# A helical minibinder against a YaeF/YiiX amidase

The starting design was a 91-residue minibinder that laid its first two helices against a permuted papain-like amidase (YaeF/YiiX, C92 family) from Eubacteriales. All structures and binding effects here are predictions, and experiments might show otherwise.

Target sequence: MKKIYIVTTFTGTFLSCLIRNISKTPYAHVSISLNENLRPMYSFGRLNPKTPIFAGFVEENINEGLYAIKTNTMCRVYSLMVTQKQYDKLRENIYNVSINRKQYAYDVKALVYLSVNKPRKKDYKYVCSNFVADMLQKSEINILDKESHQVRPNDFYDLDDLELEYEGLLSKYYEKDRVHNIEEVIKI

Starting binder: NDDELMQAIFEAIAELAEAYPELRDEAIQKLFLVVNTEAGSDVDPEEFAALSDEDKREVLFELLEKFFERYNVSEENQAEMRRQAEKILSQ

Folding the sequences together gives this model.
Amino acid sequence: MKKIYIVTTFTGTFLSCLIRNISKTPYAHVSISLNENLRPMYSFGRLNPKTPIFAGFVEENINEGLYAIKTNTMCRVYSLMVTQKQYDKLRENIYNVSINRKQYAYDVKALVYLSVNKPRKKDYKYVCSNFVADMLQKSEINILDKESHQVRPNDFYDLDDLELEYEGLLSKYYEKDRVHNIEEVIKI
Amino acid sequence: NDDELMQAIFEAIAELAEAYPELRDEAIQKLFLVVNTEAGSDVDPEEFAALSDEDKREVLFELLEKFFERYNVSEENQAEMRRQAEKILSQ
Repeated sequence: MKKIYIVTTFTGTFLSCLIRNISKTPYAHVSISLNENLRPMYSFGRLNPKTPIFAGFVEENINEGLYAIKTNTMCRVYSLMVTQKQYDKLRENIYNVSINRKQYAYDVKALVYLSVNKPRKKDYKYVCSNFVADMLQKSEINILDKESHQVRPNDFYDLDDLELEYEGLLSKYYEKDRVHNIEEVIKI
Repeated sequence: NDDELMQAIFEAIAELAEAYPELRDEAIQKLFLVVNTEAGSDVDPEEFAALSDEDKREVLFELLEKFFERYNVSEENQAEMRRQAEKILSQ
């Protein structure tokens, strides 16, 4: 059995504030990680917080990039026990998106449609929540009772299968005695 | 401060209003919420929702001008965003 991690965050970026205003949720972003150190967290979001370039597939790290700039980011870190087979499949599914990242884009239309409960599915397009849900579904990790394109960030709150490991400032996640080997990054 | 992201949001709201005419008032309210936030304005959403269509138009275009000034939006992008807002309002 292996642990995987689901992380919900709010960073106060333009996109995060927009999602919050549309979706009415305190946690506007969700990502998935393969290790306790959350290195990296995988999702769809803005590639660089200092450029106006649109969002896509991202590999995020605590206290780096966006999170180094938005040091007051609030988060919840959930864990989930999965089989080794499910873990390996999840890693492979994320890898396949990563190597084909140029084909993928952030689905701004899906964000707006989801806000009025009109979810849509479009090949090679994700918002953060349906990326995470799709990775779980394709890995036979069945913790959601919706199709992946219907999933919002707040659907991860208080799922029975998830254990809440941490809630607070993301920048404080690495306080001593919580995690080991902070420099370790899982390569996919 | 991303004009292209705002244009994509306006296009999505306009497309939503066209595809789902029963959601026209909600689409207008979503457009207002986005522009009100990005203009740095605090117009009351309930007061906006209660306005006539003509008064909603006036408020929205006033907020758009504040947004254009705040982010130094190009004349070309201003024209496109006005066109999209008018399309939503004329549903």

On binder helix 1, L5 and M6 rested against target F14, I9 against target L18, and A8, A12 and L16 along the target helix spanning V108 to V116. Binder E15 formed a salt bridge with target K109, and loop residues Y20 and L23 reached target K118. From helix 2, K30, V34, T37 and E38 met target I22, L18, N21 and F14, respectively.

## The surface around target F14, L18 and V112

The predicted effect of binder mutations I9A and V34E was far weaker engagement than in the starting design. Both original side chains had touched target L18, and the variant could not be placed reliably. Shrinking one and charging the other probably spoiled a hydrophobic contact.

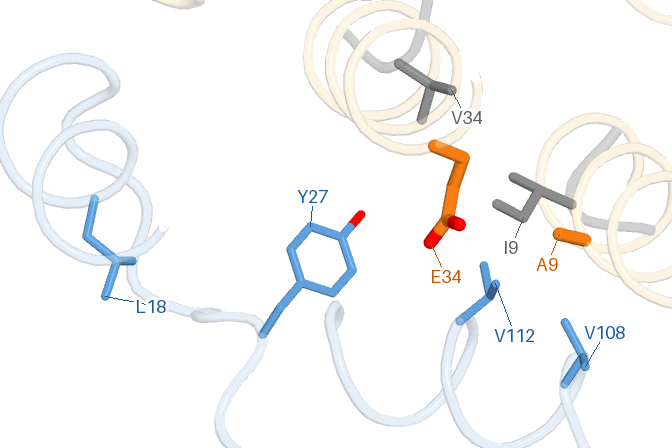
I9A and V34E near target L18 and V112, with old side chains gray, new ones orange and target residues blue. Throughout, dashed lines are the polar contacts of just the one model drawn; the description keeps to bonds found in a majority of the models.

All told, the I9R and A12L variant was also expected to bind far more weakly. No dependable binding mode emerged. Arginine may have brought charge against target L18, while leucine may have crowded target K109 and V112, where alanine had fitted.

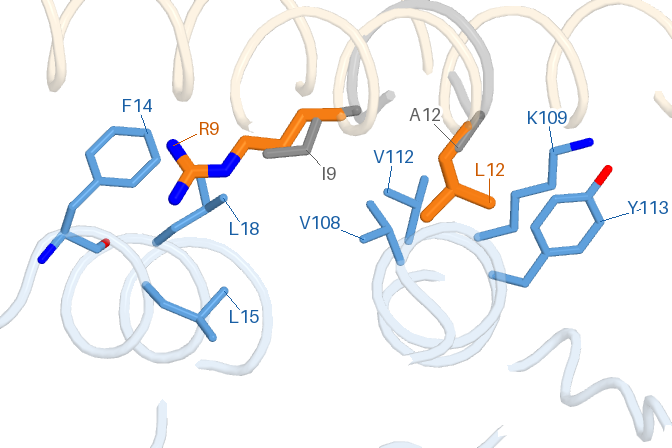
I9R and A12L overlaid on the earlier pose, near target L18, K109 and V112.

Modelling estimated that A8E with T37L boosted binding, and this became the best design so far. Binder E8 still touched target V108, while L37 traded threonine's hydrogen bond to target N21 for packing against target F14 and C17. Binder E11 gained a salt bridge to target K109, and binder A12 and L16 picked up target Y113 and V112, respectively. Added hydrophobic contact plausibly helped, although neither mutation was tested alone.

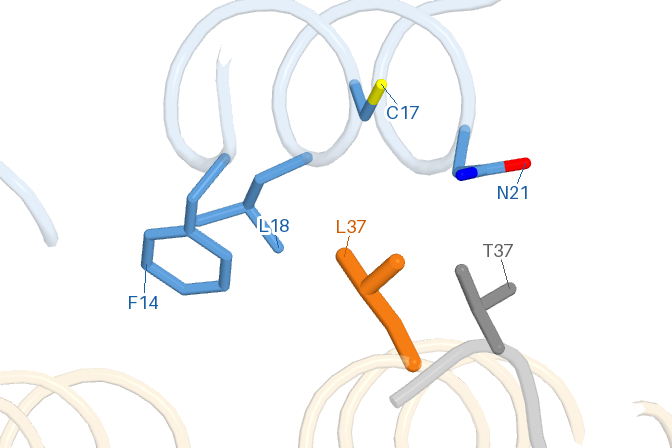
T37L beside target F14, C17, L18 and N21.

It seemed from the prediction that the I9F and L33V variant bound less strongly than the best design so far. Binder F9 kept target L18 but exchanged V108 for V112, and binder V33 settled against target N21. Binder A12 and L16 lost their recently gained contacts, perhaps because the ring displaced helix 1.

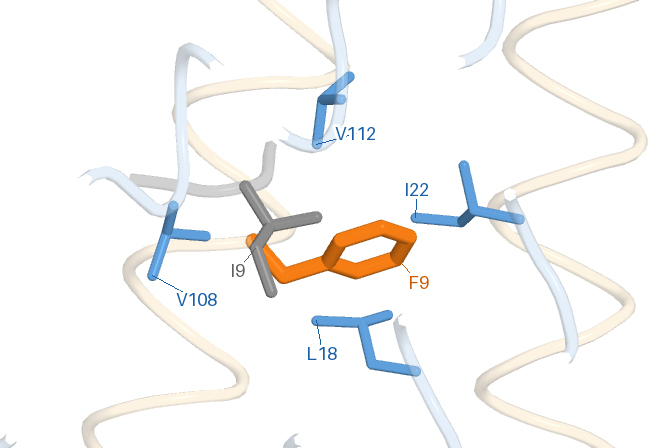
I9F among target L18, I22, V108 and V112.

## Helix 1 and its flanks

Within the binder, E15K with Y20K greatly decreased predicted affinity. Binder E15 had paired with target K109 and hydrogen-bonded to target Y113, while binder Y20 had leaned on target K118. The variant found no convincing placement, possibly because lysines now faced lysines.

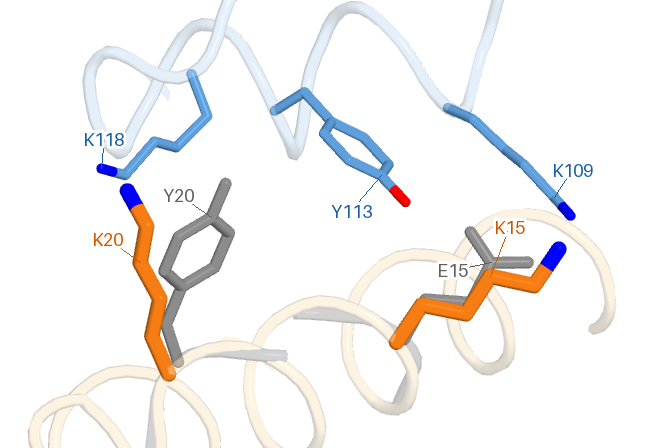
E15K and Y20K overlaid on the earlier pose, near target K109, Y113 and K118.

For L5E with I9T, the call was that computed binding fell sharply. Binder L5 had covered target F14 and V108, and binder I9 target L18 and V108. The new arrangement was uncertain, but polar side chains would likely suit this greasy patch poorly.

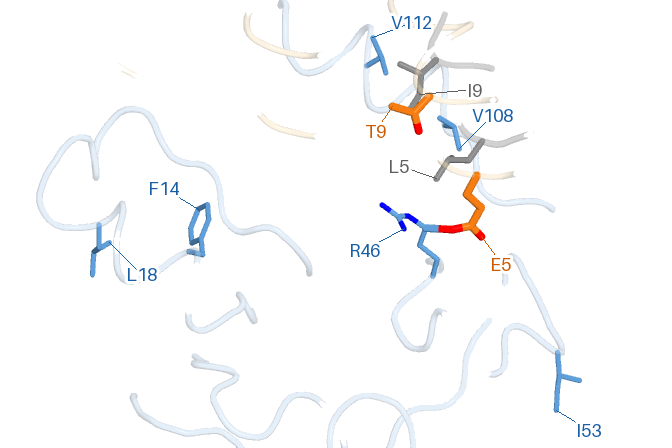
L5E and I9T near target F14, L18 and V108.

The modelled effect of A12R with Y20F was a large drop in engagement. Binder A12 had nestled against target K109, V112 and Y113, and binder Y20 against target K118. No reliable complex resulted. Phenylalanine only removed a hydroxyl, so a bulky cation beside target K109 was the likelier cause.

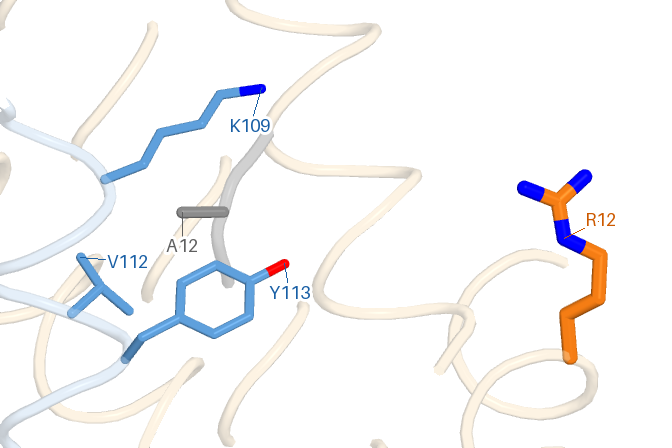
A12R overlaid on the earlier pose, against target K109, V112 and Y113.

Overall, the D2W and E15D variant was predicted to bind more weakly. Binder D2 had only grazed target I53, whereas tryptophan reached target F14 and P52. The binder's shorter D15, however, lost the salt bridge to target K109 and the hydrogen bond to target Y113, suggesting that reach mattered as well as charge.

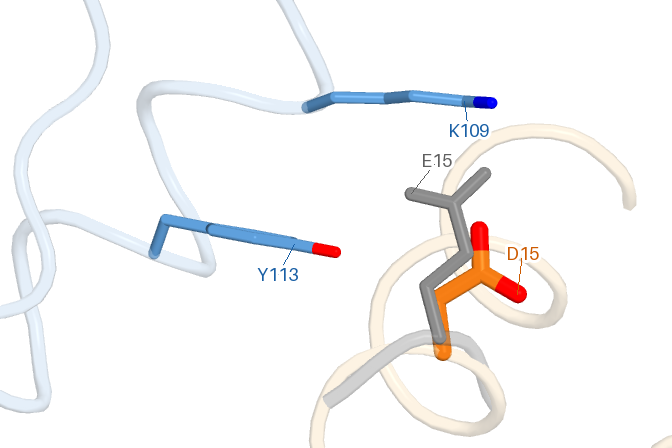
E15D beside target K109 and Y113.

The model estimated that L16W with L33F greatly diminished binding. Binder L16 had fitted among target V112, Y113, V116 and K118, whereas binder L33 had scarcely met target N21. The variant's position was unresolved, but tryptophan may have been too large for the space leucine filled.

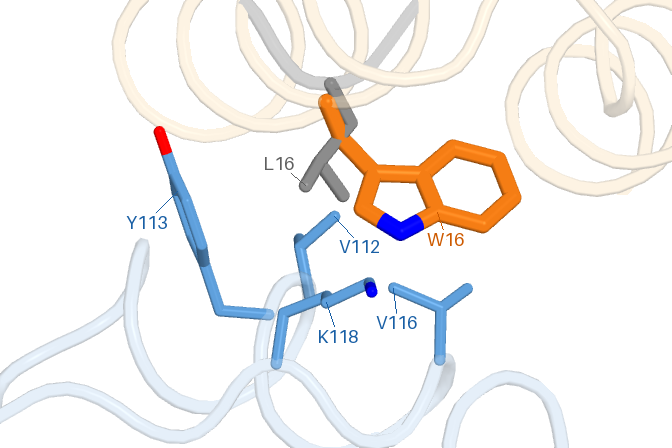
L16W overlaid on the earlier pose, among target V112, Y113, V116 and K118.

In the prediction, the L33K and E38P variant seemed to bind about as strongly as the best design so far, and it was not kept. The new lysine sat near the like-charged target K24, and binder L5 lost touch with target F14. Proline preserved position 38's contact with that same ring, hinting that glutamate was dispensable there.

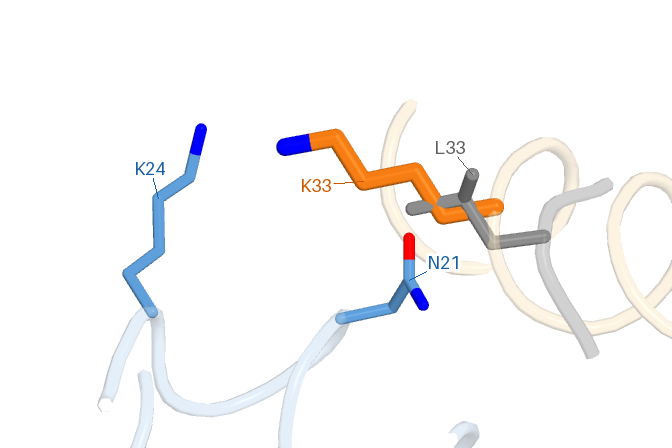
L33K near target N21 and K24.

Within the binder, I9S with I13L lowered expected affinity by a wide margin. Serine merely brushed target L18 and V108, where isoleucine had packed. Binder L13 made fuller contact with target V112 and binder L5 gained target L15, but these additions apparently could not replace a substantial hydrophobic side chain at position 9.

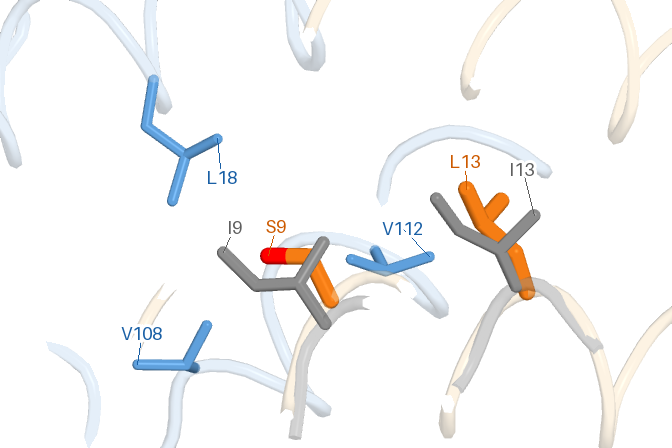
I9S and I13L facing target L18, V108 and V112.

The call for D2V with A12F was that modelled binding went far down. Binder D2 had been peripheral, near target I53, while binder A12 had lain close against target K109, V112 and Y113. No trustworthy arrangement emerged. As with leucine and arginine, a larger residue at position 12 may have wedged the helices apart.

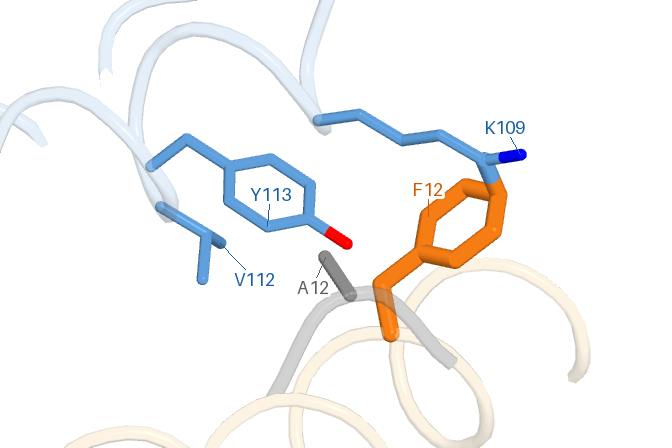
A12F beside target K109, V112 and Y113.

The computed effect of E15A with L37T was reduced engagement relative to the best design so far. Binder A15 had only a backbone hydrogen bond to target Y113, and target K109 lost its salt bridges to binder positions 11 and 15. Restoring binder T37 recovered the hydrogen bond to target N21 but gave up target F14 and C17. Either loss could have contributed.

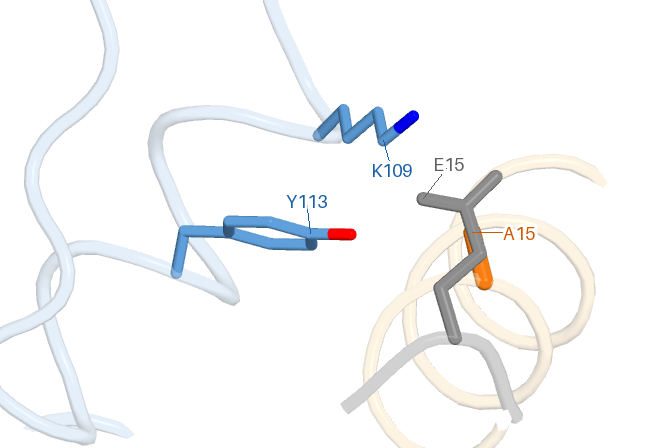
E15A beside target K109 and Y113.

All told, the E8Y and L16G variant was predicted to bind far more weakly. Binder E8 had touched target V108, and binder L16 had reached from target V112 to K118. The new contacts could not be assigned with confidence. Glycine has no side chain to pack and tends to loosen helices, which offered a plausible explanation, although tyrosine may also have interfered.

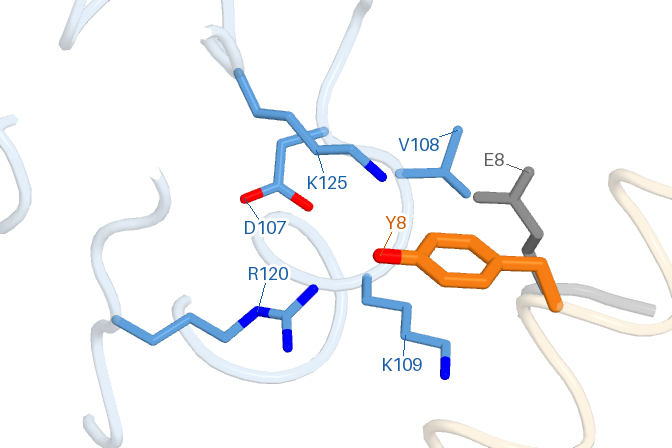
E8Y overlaid on the earlier pose, near target D107, V108 and K109.

## The edges near target F14 and K118

Modelling estimated that Q7V with E38A strengthened binding, and both joined A8E and T37L in the best design so far. Binder position 7 made no consistent target contact before or after. Binder A38 still met target F14, though binder L5 no longer did. The contacts did not explain the gain; removing a charge beside the ring was one possibility.

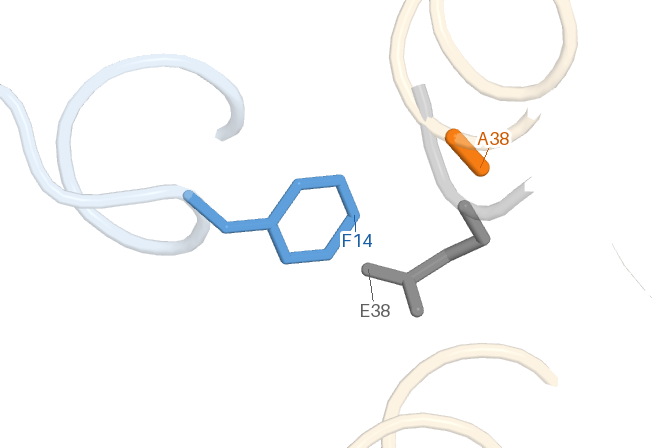
E38A beside target F14.

The N1S and D2N variant seemed, by computation, to bind about as strongly as the best design so far, and was not carried forward. Binder position 1 lost its faint contact with target P52 and I53, while binder N2 settled onto target F14. Binder L5 gained target F14 and L15, but binder L37 left target F14, so the changes may have cancelled.

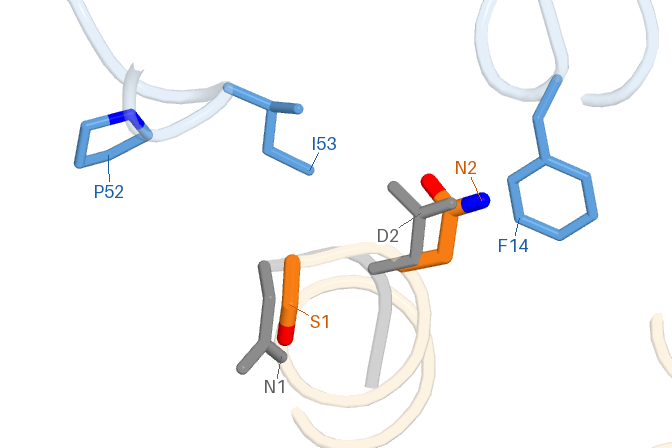
D2N and N1S near target F14, P52 and I53.

Within the binder, L23A with E69A decreased predicted affinity. Binder L23 had rested on target V116 and K118, and alanine kept neither contact. Position 69, on binder helix 4, had no lasting target contact in either form, so the lost loop packing was the likelier cause.

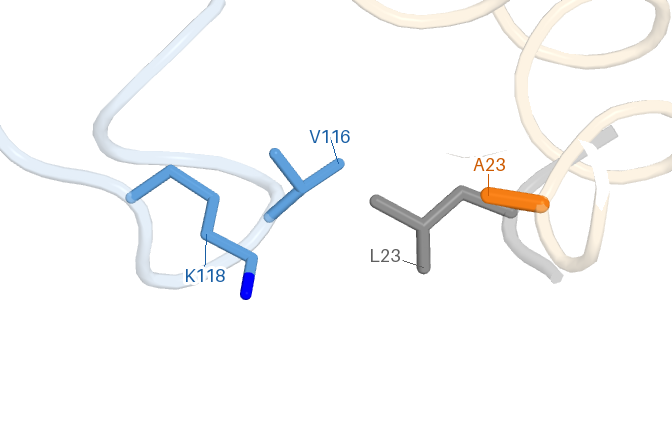
L23A near target V116 and K118.

## The interface as a whole

The best design overall carried Q7V, A8E, T37L and E38A. It was predicted to bind far better than the starting design, with a confidently modelled interface.

Final binder: NDDELMVEIFEAIAELAEAYPELRDEAIQKLFLVVNLAAGSDVDPEEFAALSDEDKREVLFELLEKFFERYNVSEENQAEMRRQAEKILSQ

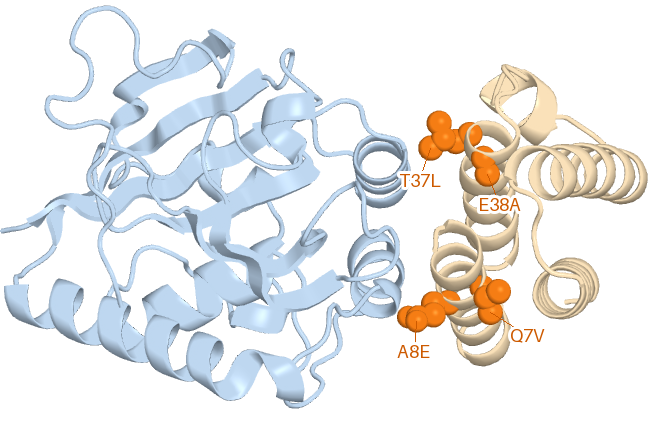
The final complex, with the target pale blue, the binder pale orange and the side chains that differ from the start as orange spheres.

Because mutations came in pairs, preferences at single positions remained inferences. The predictions favored a binder that covered the target's hydrophobic surface with medium-sized aliphatic side chains: I9 on target L18, V108 and V112, V34 on target L18 and I22, L37 on target F14, C17 and L18, and L16 and L23 around target V116 and K118. They favored small alanines at binder position 12, tight against the target helix, and at 38, beside target F14. Binder glutamates at 11 and 15 complemented target K109, with E15 long enough to reach target Y113 as well.

The changes to avoid, according to the predictions, were small, polar or aromatic replacements at binder position 9, added bulk at 12, a shorter or positive side chain at 15, extremes of size at 16, trimming of L23, and charge at 5 or 34 against the hydrophobic patch.